User: The target is an expansin-like EG45 domain-containing protein from Pentapetalae.

Target sequence: MLDFSSSFCDILKNRMPVFLCFLFLIISSATGCDRCVHQSKVAYFSKASALSTGACGYGSMAIGFNSGHLAAAVSSLYKDGAGCGACFQIRCKNTALCSSRGTRVVVTDLNKNNQTDFVLSSRAFMAMANKGMGQDILKHGILDVEYKR

Starting minibinder sequence: VSEISRETLRRLAREGDDERALRRLRELAARGVGRADAEQLIRRLQQARTPARRRRVHRGIRMWAASKLQ

A model of the two together, with the target as the first chain:
């Protein structure tokens, strides 16, 4: 009973029976699915010095990475440096403020604050906004997002 | 930036081998293309003692090369 067209979740592959698919989803929830869509929050950092002092050790060259769309990731995503250079697609769930496209970020730092999974560069945070709403989005501070690897 | 250097950057943006990455970084440094960054990346790759640290440096090299091509 797998419907190829309904959802393209990376972990399902669309070839599993309905029963195995249900069991697989339960297991994935318990074990953490790397390629699934995750629900979380993001904040941003506004100081330019934070772009060059990240825990991944890329220094000032990180400022040019990914057009300046950078992120600090919580320890479970930072993985003691193994998460450095990993890319995530992030979209904000507030459709009045944010586009459905979201933005792509690269991990360059560790976020030690457990209130959000990511802290984005202000450029990346603004890139989630609907056209013309880049300054408006900054006023929100913390946003509910979906993200995937 | 010369077309020769751009081709070196394109190859470097896809590189995962230590010796090829070092060779390409040295070529760019010798041509003055991002010399300070290239020299820093060479040092970091040579100082990376574990496979995990080497992989992190390689990701940085690829992202750096891609940023120079933009």
């Amino acid at each position: 009973m797998l419907d190829f067209s309904s959802s393209f979740c990376d972990i399902l592959k669309n070839r599993m029976p309905v029963f195995l698919c249900f069991l697989f989803l339960i297991i994935s929830s318990a074990t953490g699915c790397d390629r699934c869509v995750h629900q979380s929050k993001v904040a941003y950092f506004s100081k330019a010095s934070a772009l060059s002092t990240g825990a991944c050790g890329y220094g000032s060259m990180a400022i040019g990475f990914n057009s300046g769309h950078l992120a600090a990731a919580v320890s479970s995503l930072y993985k003691d440096g193994a998460g450095c250079g990993a890319c995530f697609q992030i979209r904000c769930k507030n459709t009045a403020l944010c586009s459905s496209r979201g933005t792509r970020v690269v991990v360059t730092d560790l976020n030690k604050n457990n209130q959000t999974d990511f802290v984005l560069s202000s450029r990346a945070f603004m890139a989630m906004a609907n056209k013309g709403m880049g300054q408006d989005i900054l006023k929100h501070g913390i946003l509910d997002v979906e993200y995937k690897r | 930036v010369s077309e020769i250097s751009r081709e070196t950057l394109r190859r470097l943006a896809r590189e995962g081998d230590d010796e090829r990455a070092l060779r390409r970084l040295r070529e760019l440094a010798a041509r003055g293309v991002g010399r300070a960054d290239a020299e820093q990346l060479i040092r970091r790759l040579q100082q990376a003692r574990t496979p995990a640290r080497r992989r992190r440096v390689h990701r940085g090299i690829r992202m750096w090369a891609a940023s120079k091509l933009q």

All structures and binding effects discussed here are inferred by computation rather than observed.

If Met63→Leu were adopted in the binder, would it be worth keeping?

Expert: Yes, predicted binding improves, and this mutant becomes the baseline. Position 63, on the binder's fourth helix, rests against the target's Phe65 and Val106 with either side chain. The contacts alone therefore don't explain the gain, though branched, less flexible leucine may fit this hydrophobic patch more snugly.

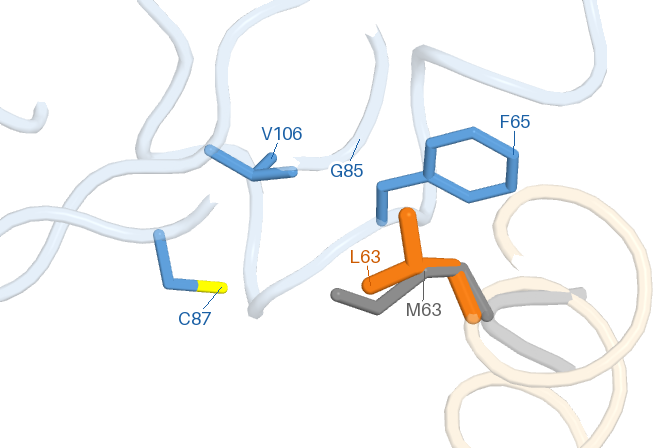
Met63→Leu near the target's Phe65 and Val106, with the old side chain gray, the new one orange and target residues blue. Throughout, dashed lines are the polar contacts of just the one model drawn; some don't hold up in repeat predictions, and the text doesn't count them.

User: Assuming the Arg59→Tyr mutant were built, would it beat the baseline?

Expert: Probably not; it is predicted to fall far short. From helix 4, the binder's Arg59 hydrogen-bonds to the backbone of the target's Ala82 and Cys84 and lies against Gly85. With tyrosine, no reliable bound arrangement emerges. Arginine's flexible reach and multiple hydrogen-bond donors probably suit this loop in a way tyrosine cannot copy.

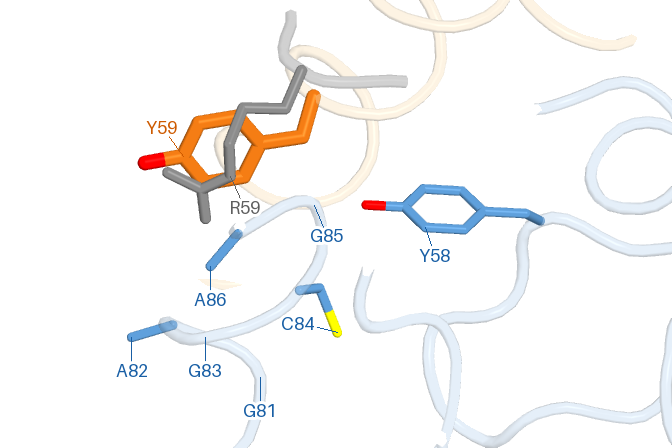
Arg59→Tyr beside the target's Ala82, Cys84 and Gly85.

User: What's the verdict on Asp37→Phe?

Expert: Unfavourable, with weaker predicted binding. Asp37, on the binder's third helix, touches the target's Met61. Phenylalanine keeps that contact and adds the target's Ser60, while the binder's Ala66 and Gln70 now meet the target's Phe8. These additions don't account for the decline, but they show that touching more of the target need not help.

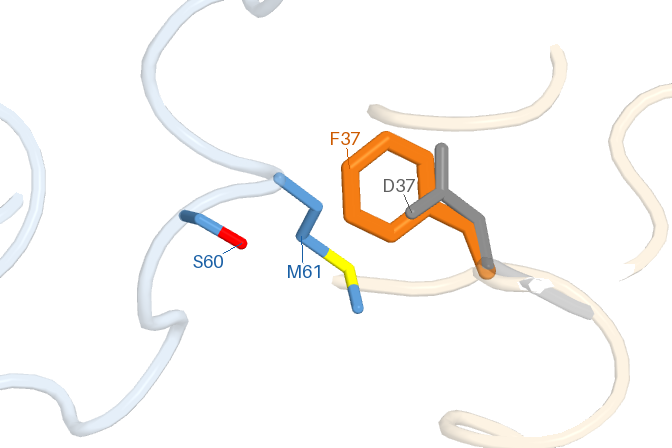
Asp37→Phe near the target's Ser60 and Met61, with the old binder laid onto the new pose.

User: How does binding shift, if at all, with Arg59→Phe?

Expert: It shifts sharply downward in the prediction, and the binder's placement becomes uncertain. Phenylalanine's side chain cannot make the hydrogen bonds that Arg59 forms with the backbone of the target's Ala82 and Cys84. Both aromatic replacements fare badly, which suggests that a ring is no substitute for those polar links.

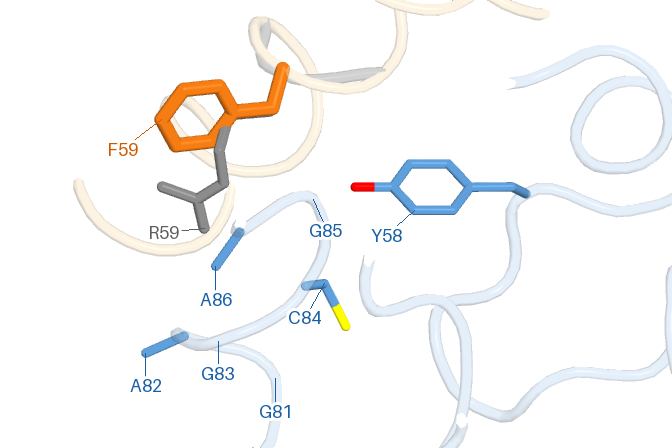
Arg59→Phe near the target's Ala82, Cys84 and Gly85, with the mutant laid onto the earlier design's pose.

User: Does Leu41→Val confer improved recognition of the target?

Expert: No; predicted recognition is about the same, so leucine stays. Both side chains reach the target's Met61 from helix 3. In the mutant, the binder's Gln40 and Arg56 gain hydrogen bonds to the target's Ser60 and Cys56 backbone, respectively, and the binder's Arg44 meets Met61 while Asp37 leaves it. A smaller hydrophobic residue seems adequate here.

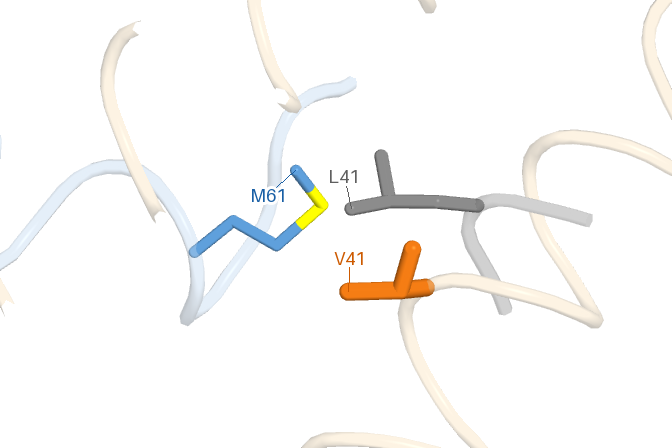
Leu41→Val beside the target's Met61.

User: Would Leu41→Glu be worth keeping for binding purposes?

Expert: No, predicted binding declines steeply. Glutamate still touches the target's Met61, but the binder's Asp37 loses its contact with that residue. The likely cost is pressing a charged group against a nonpolar side chain, where it gives up water and gets little in return.

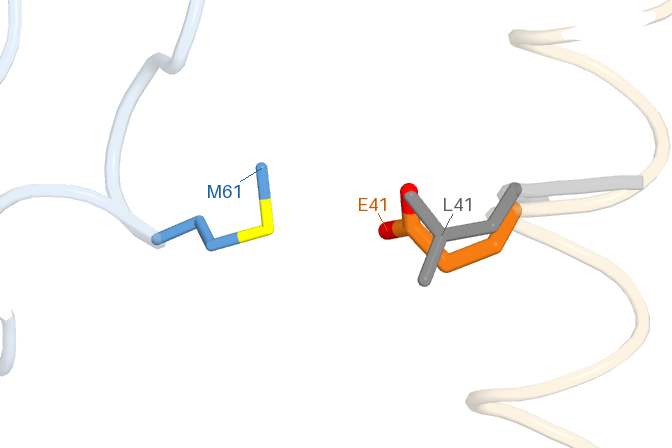
Leu41→Glu beside the target's Met61, with the old binder laid onto the new pose.

User: Would a Trp64→Val mutant outdo the baseline?

Expert: Probably not; its predicted binding is far weaker. Trp64, on the binder's helix 4, lies against the target's Met61, and with valine the complex cannot be modelled with confidence. A broad aromatic ring is a good partner for methionine's sulfur-bearing chain, and valine is probably too small to replace it.

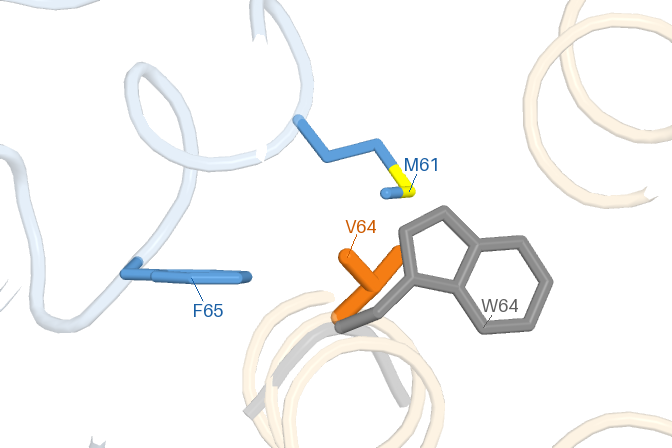
Trp64→Val near the target's Met61 and Phe65.

User: What's the verdict on Arg56→Phe?

Expert: Strongly unfavourable for predicted binding. The binder's Arg56, in helix 4, makes a hydrogen bond from its own backbone to the target's Tyr58 and touches Gly81 and Cys84. Phenylalanine instead leans on the target's Cys56 and Tyr58, the hydrogen bond disappears, and the binder moves. The rigid ring may not fit between these loops in the original arrangement.

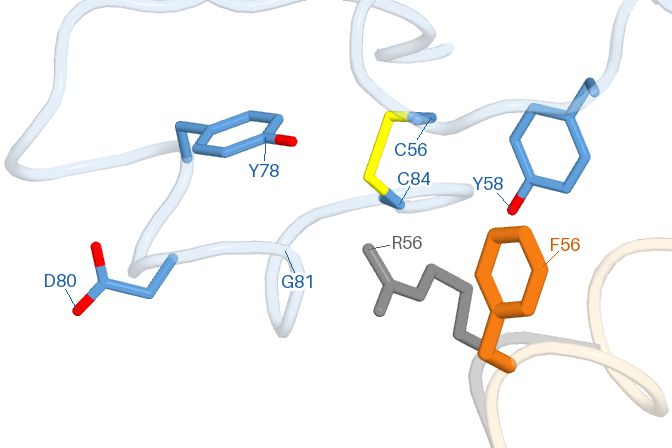
Arg56→Phe among the target's Cys56, Tyr58, Gly81 and Cys84.

User: Can you tell me how binding shifts with Leu41→Met?

Expert: It hardly shifts in the prediction, so the edit is not carried forward. Methionine meets the target's Met61 just as leucine does. Taken with valine and glutamate, this suggests that nonpolar character matters more than exact shape at binder position 41.

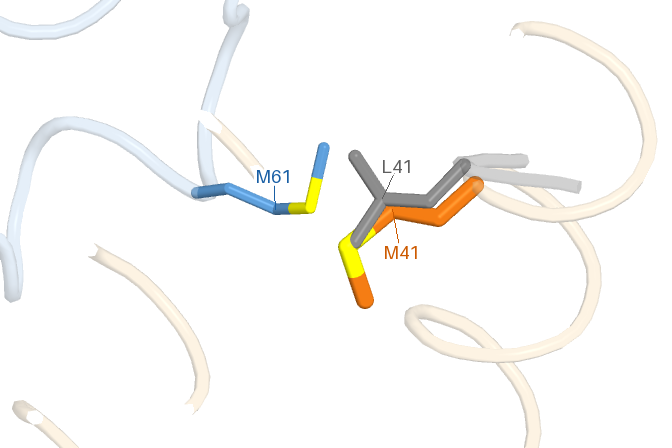
Leu41→Met next to the target's Met61.

User: Does Gly60→Ile improve recognition?

Expert: No, predicted recognition worsens. The binder's Gly60, in helix 4, only grazes the target's Tyr58 and Phe65. Isoleucine engages both, plus Gly85, but the binder is displaced. Its Arg56 loses the backbone hydrogen bond to the target's Tyr58 and the contact with Cys84, and its Arg59 loses the bond to Ala82. The added bulk appears to wedge the helix out of place.

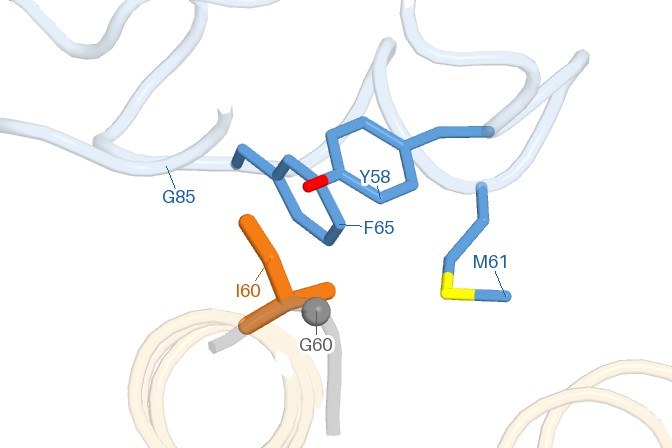
Gly60→Ile among the target's Tyr58, Phe65 and Gly85.

User: If Ala52→Val were adopted, would it earn its place?

Expert: Yes, binding is predicted to improve, and it joins Leu63 in the baseline. Ala52, in the binder's helix 4, has no consistent contact with the target, whereas valine reaches the target's Ala82. That small hydrophobic contact plausibly explains the gain, which comes even though the binder's Arg59 now sits near another positive charge, the target's Arg149.

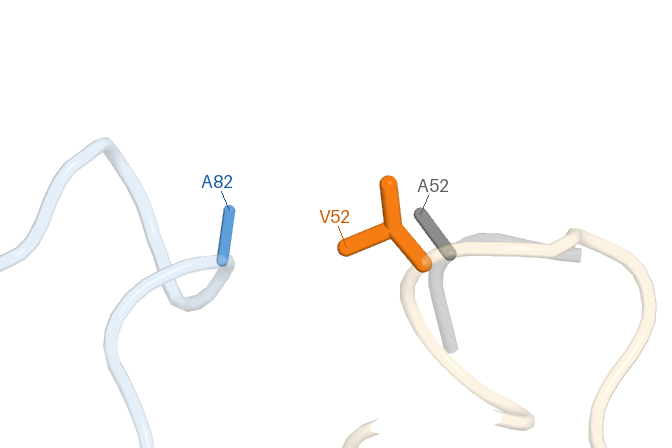
Ala52→Val beside the target's Ala82.

User: Assuming Gln40→Arg were built, would it beat this baseline?

Expert: Probably not; they are predicted to be about even, so glutamine stays. Gln40, on the binder's helix 3, just brushes the target's Met61. Arginine lies more fully against it, but methionine offers no partner for a positive charge, and the extra contact brings no clear benefit.

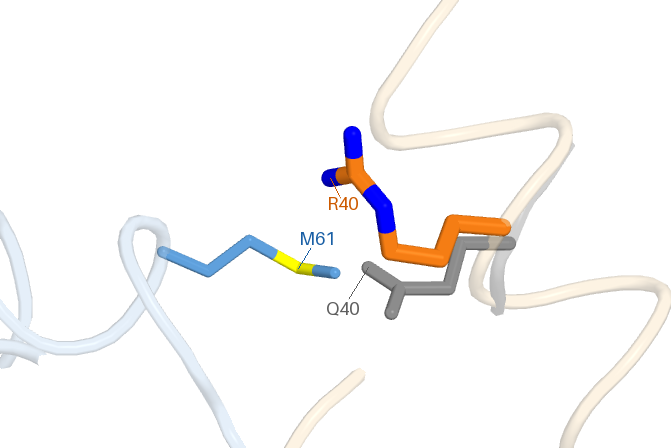
Gln40→Arg next to the target's Met61.

User: What's the verdict on Gly60→Leu?

Expert: Unfavourable, as computed binding weakens. Leucine presses on the target's Tyr58 and Phe65, which glycine only skims, and the binder moves again. The binder's Arg56, Leu63 and Ser67 pick up the target's Gly81, Tyr58 and Phe65, respectively. However, Val52 leaves the target's Ala82, and Arg56 loses its hold on Tyr58, backbone hydrogen bond included. As with isoleucine, there seems to be too little room.

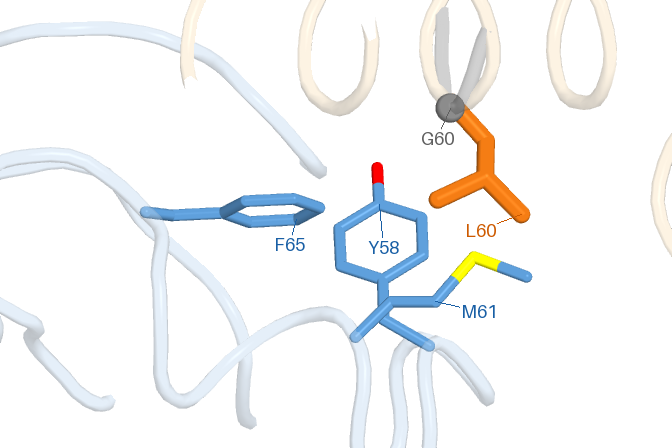
Gly60→Leu near the target's Tyr58, Met61 and Phe65, with the old binder laid onto the new pose.

User: Does binding shift at all with Lys68→Gln?

Expert: Not appreciably, according to the prediction, and lysine stays. Position 68 lies near the end of the binder's helix 4, and neither side chain makes a lasting contact with the target. Removing the charge there apparently matters little.

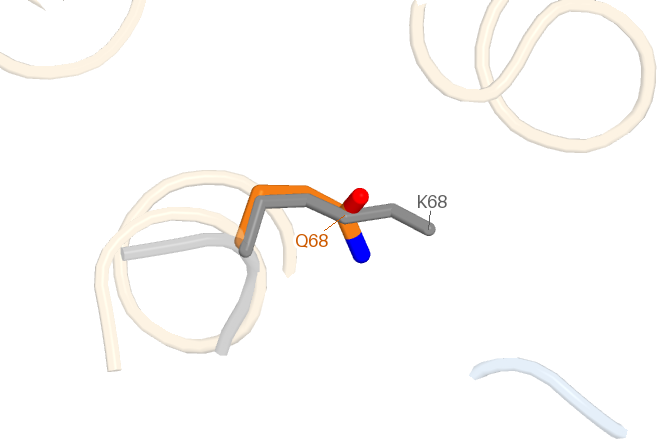
Lys68→Gln, with no target residue close enough to be drawn.

User: Does Arg56→Val confer better recognition of the target?

Expert: Yes, predicted recognition improves, and Val56 enters the baseline. Valine keeps the backbone hydrogen bond to the target's Tyr58 and the contact with Cys84, while trading side-chain contact with Tyr58 for Ala82. On helix 3, the binder's Gln40 and Arg44 gain hydrogen bonds to the backbone of the target's Gly57 and Cys56, respectively. Given the phenylalanine result, hydrophobicity alone is not enough; compactness probably lets both helices settle against the loops.

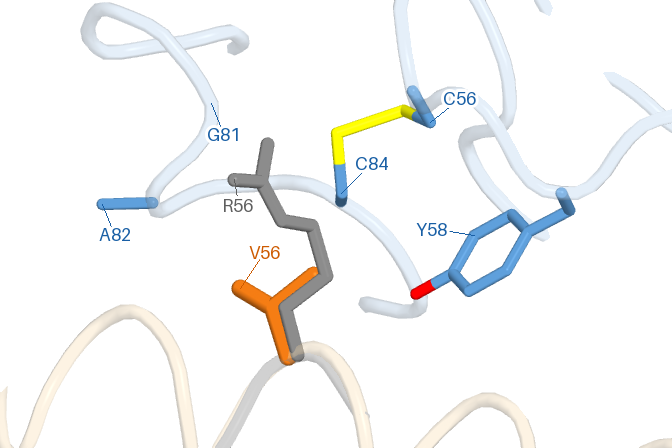
Arg56→Val among the target's Tyr58, Ala82 and Cys84.

User: Would Ser67→Asn be worth adopting?

Expert: Not especially; predicted binding barely changes, so serine remains. From the binder's helix 4, either residue rests against the target's Gly64. Asparagine's amide finds no new partner, which may be why these two small polar residues perform alike.

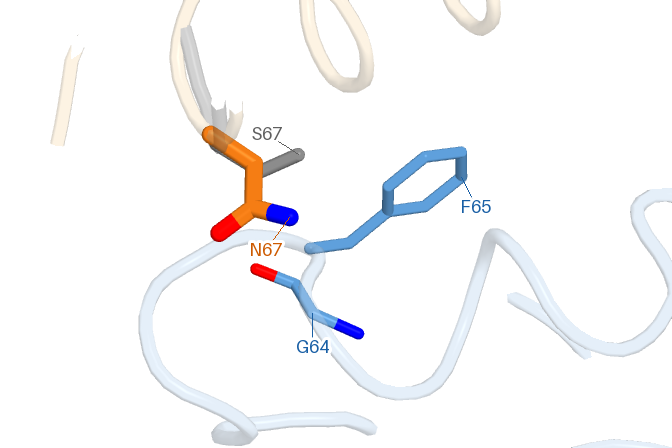
Ser67→Asn near the target's Gly64 and Phe65.

User: Would an Arg44→Tyr mutant bind better than the baseline?

Expert: Probably not; the prediction puts them roughly level, and arginine stays. Arg44, on the binder's helix 3, hydrogen-bonds to the backbone of the target's Cys56 and Gly57. Tyrosine retains only the Gly57 bond, and the binder's Gln40 loses its own bond to that residue. The contacts don't show why these losses cost so little, though one donor at position 44 may be enough.

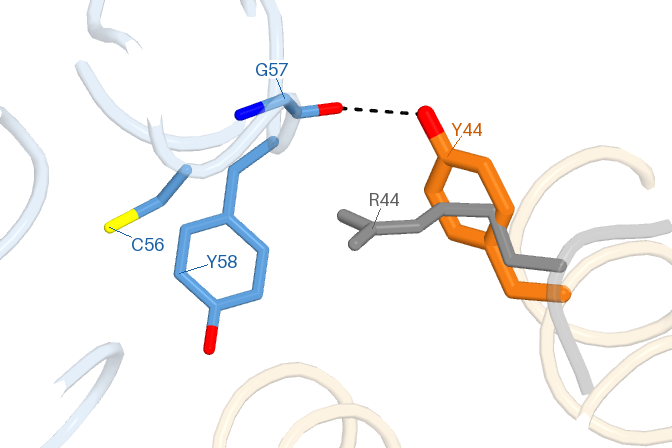
Arg44→Tyr beside the target's Cys56, Gly57 and Tyr58.

User: What's the verdict on Leu41→Glu now that the baseline has Val52 and Val56?

Expert: Very unfavourable, with far weaker predicted binding. Leucine sits against the target's Met61, and this time glutamate leaves the binder without any dependable placement. The gains on helix 4 do not appear to offset a negative charge at this nonpolar contact.

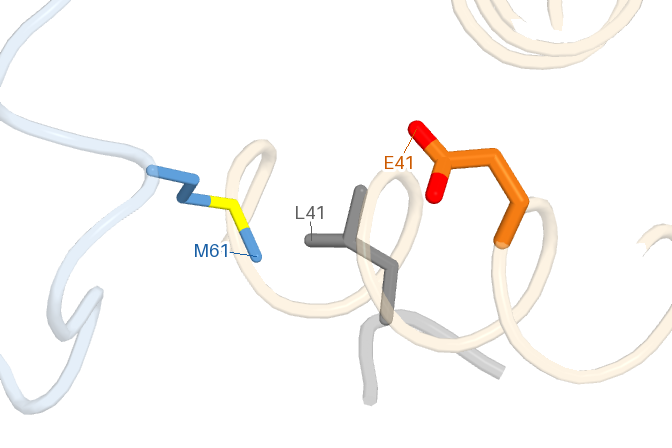
Leu41→Glu near the target's Met61, with the mutant laid onto the earlier design's pose.

User: Which design is best overall?

Expert: The one combining Met63→Leu, Ala52→Val and Arg56→Val. It is predicted to bind far better than the starting design, and its interface is modelled with confidence.

Final sequence: VSEISRETLRRLAREGDDERALRRLRELAARGVGRADAEQLIRRLQQARTPVRRRVVHRGIRLWAASKLQ

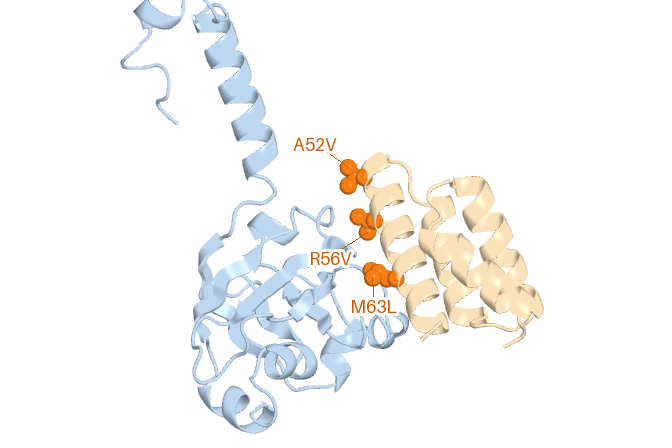
The whole final complex, with the target pale blue, the binder pale orange and the side chains that differ from the start as orange spheres.

User: What does this target want from a binder?

Expert: The predictions favour nonpolar cover for the target's Met61, supplied by the binder's large aromatic Trp64 and by leucine, valine or methionine at position 41. They also favour leucine at binder position 63, against the target's Phe65 and Val106, and compact valines at 52 and 56, against the target loop carrying Ala82 and Cys84.

The favoured polar contacts mostly go to the target's loop backbone. The binder's Arg59 bonds to Ala82 and Cys84, while its Arg44 and Gln40 reach the Cys56–Gly57 stretch. Glycine at binder position 60 seems to leave room for the backbone at 56 to bond with the target's Tyr58. Positions 40, 44, 67 and 68 each tolerate the one alternative tried.

The predictions argue against glutamate at binder position 41, aromatic rings at 37, 56 or 59, shrinking Trp64 to valine, and bulky side chains at 60. Added contact looks most useful when it leaves the binder's placement and its hydrogen bonds to the loops intact.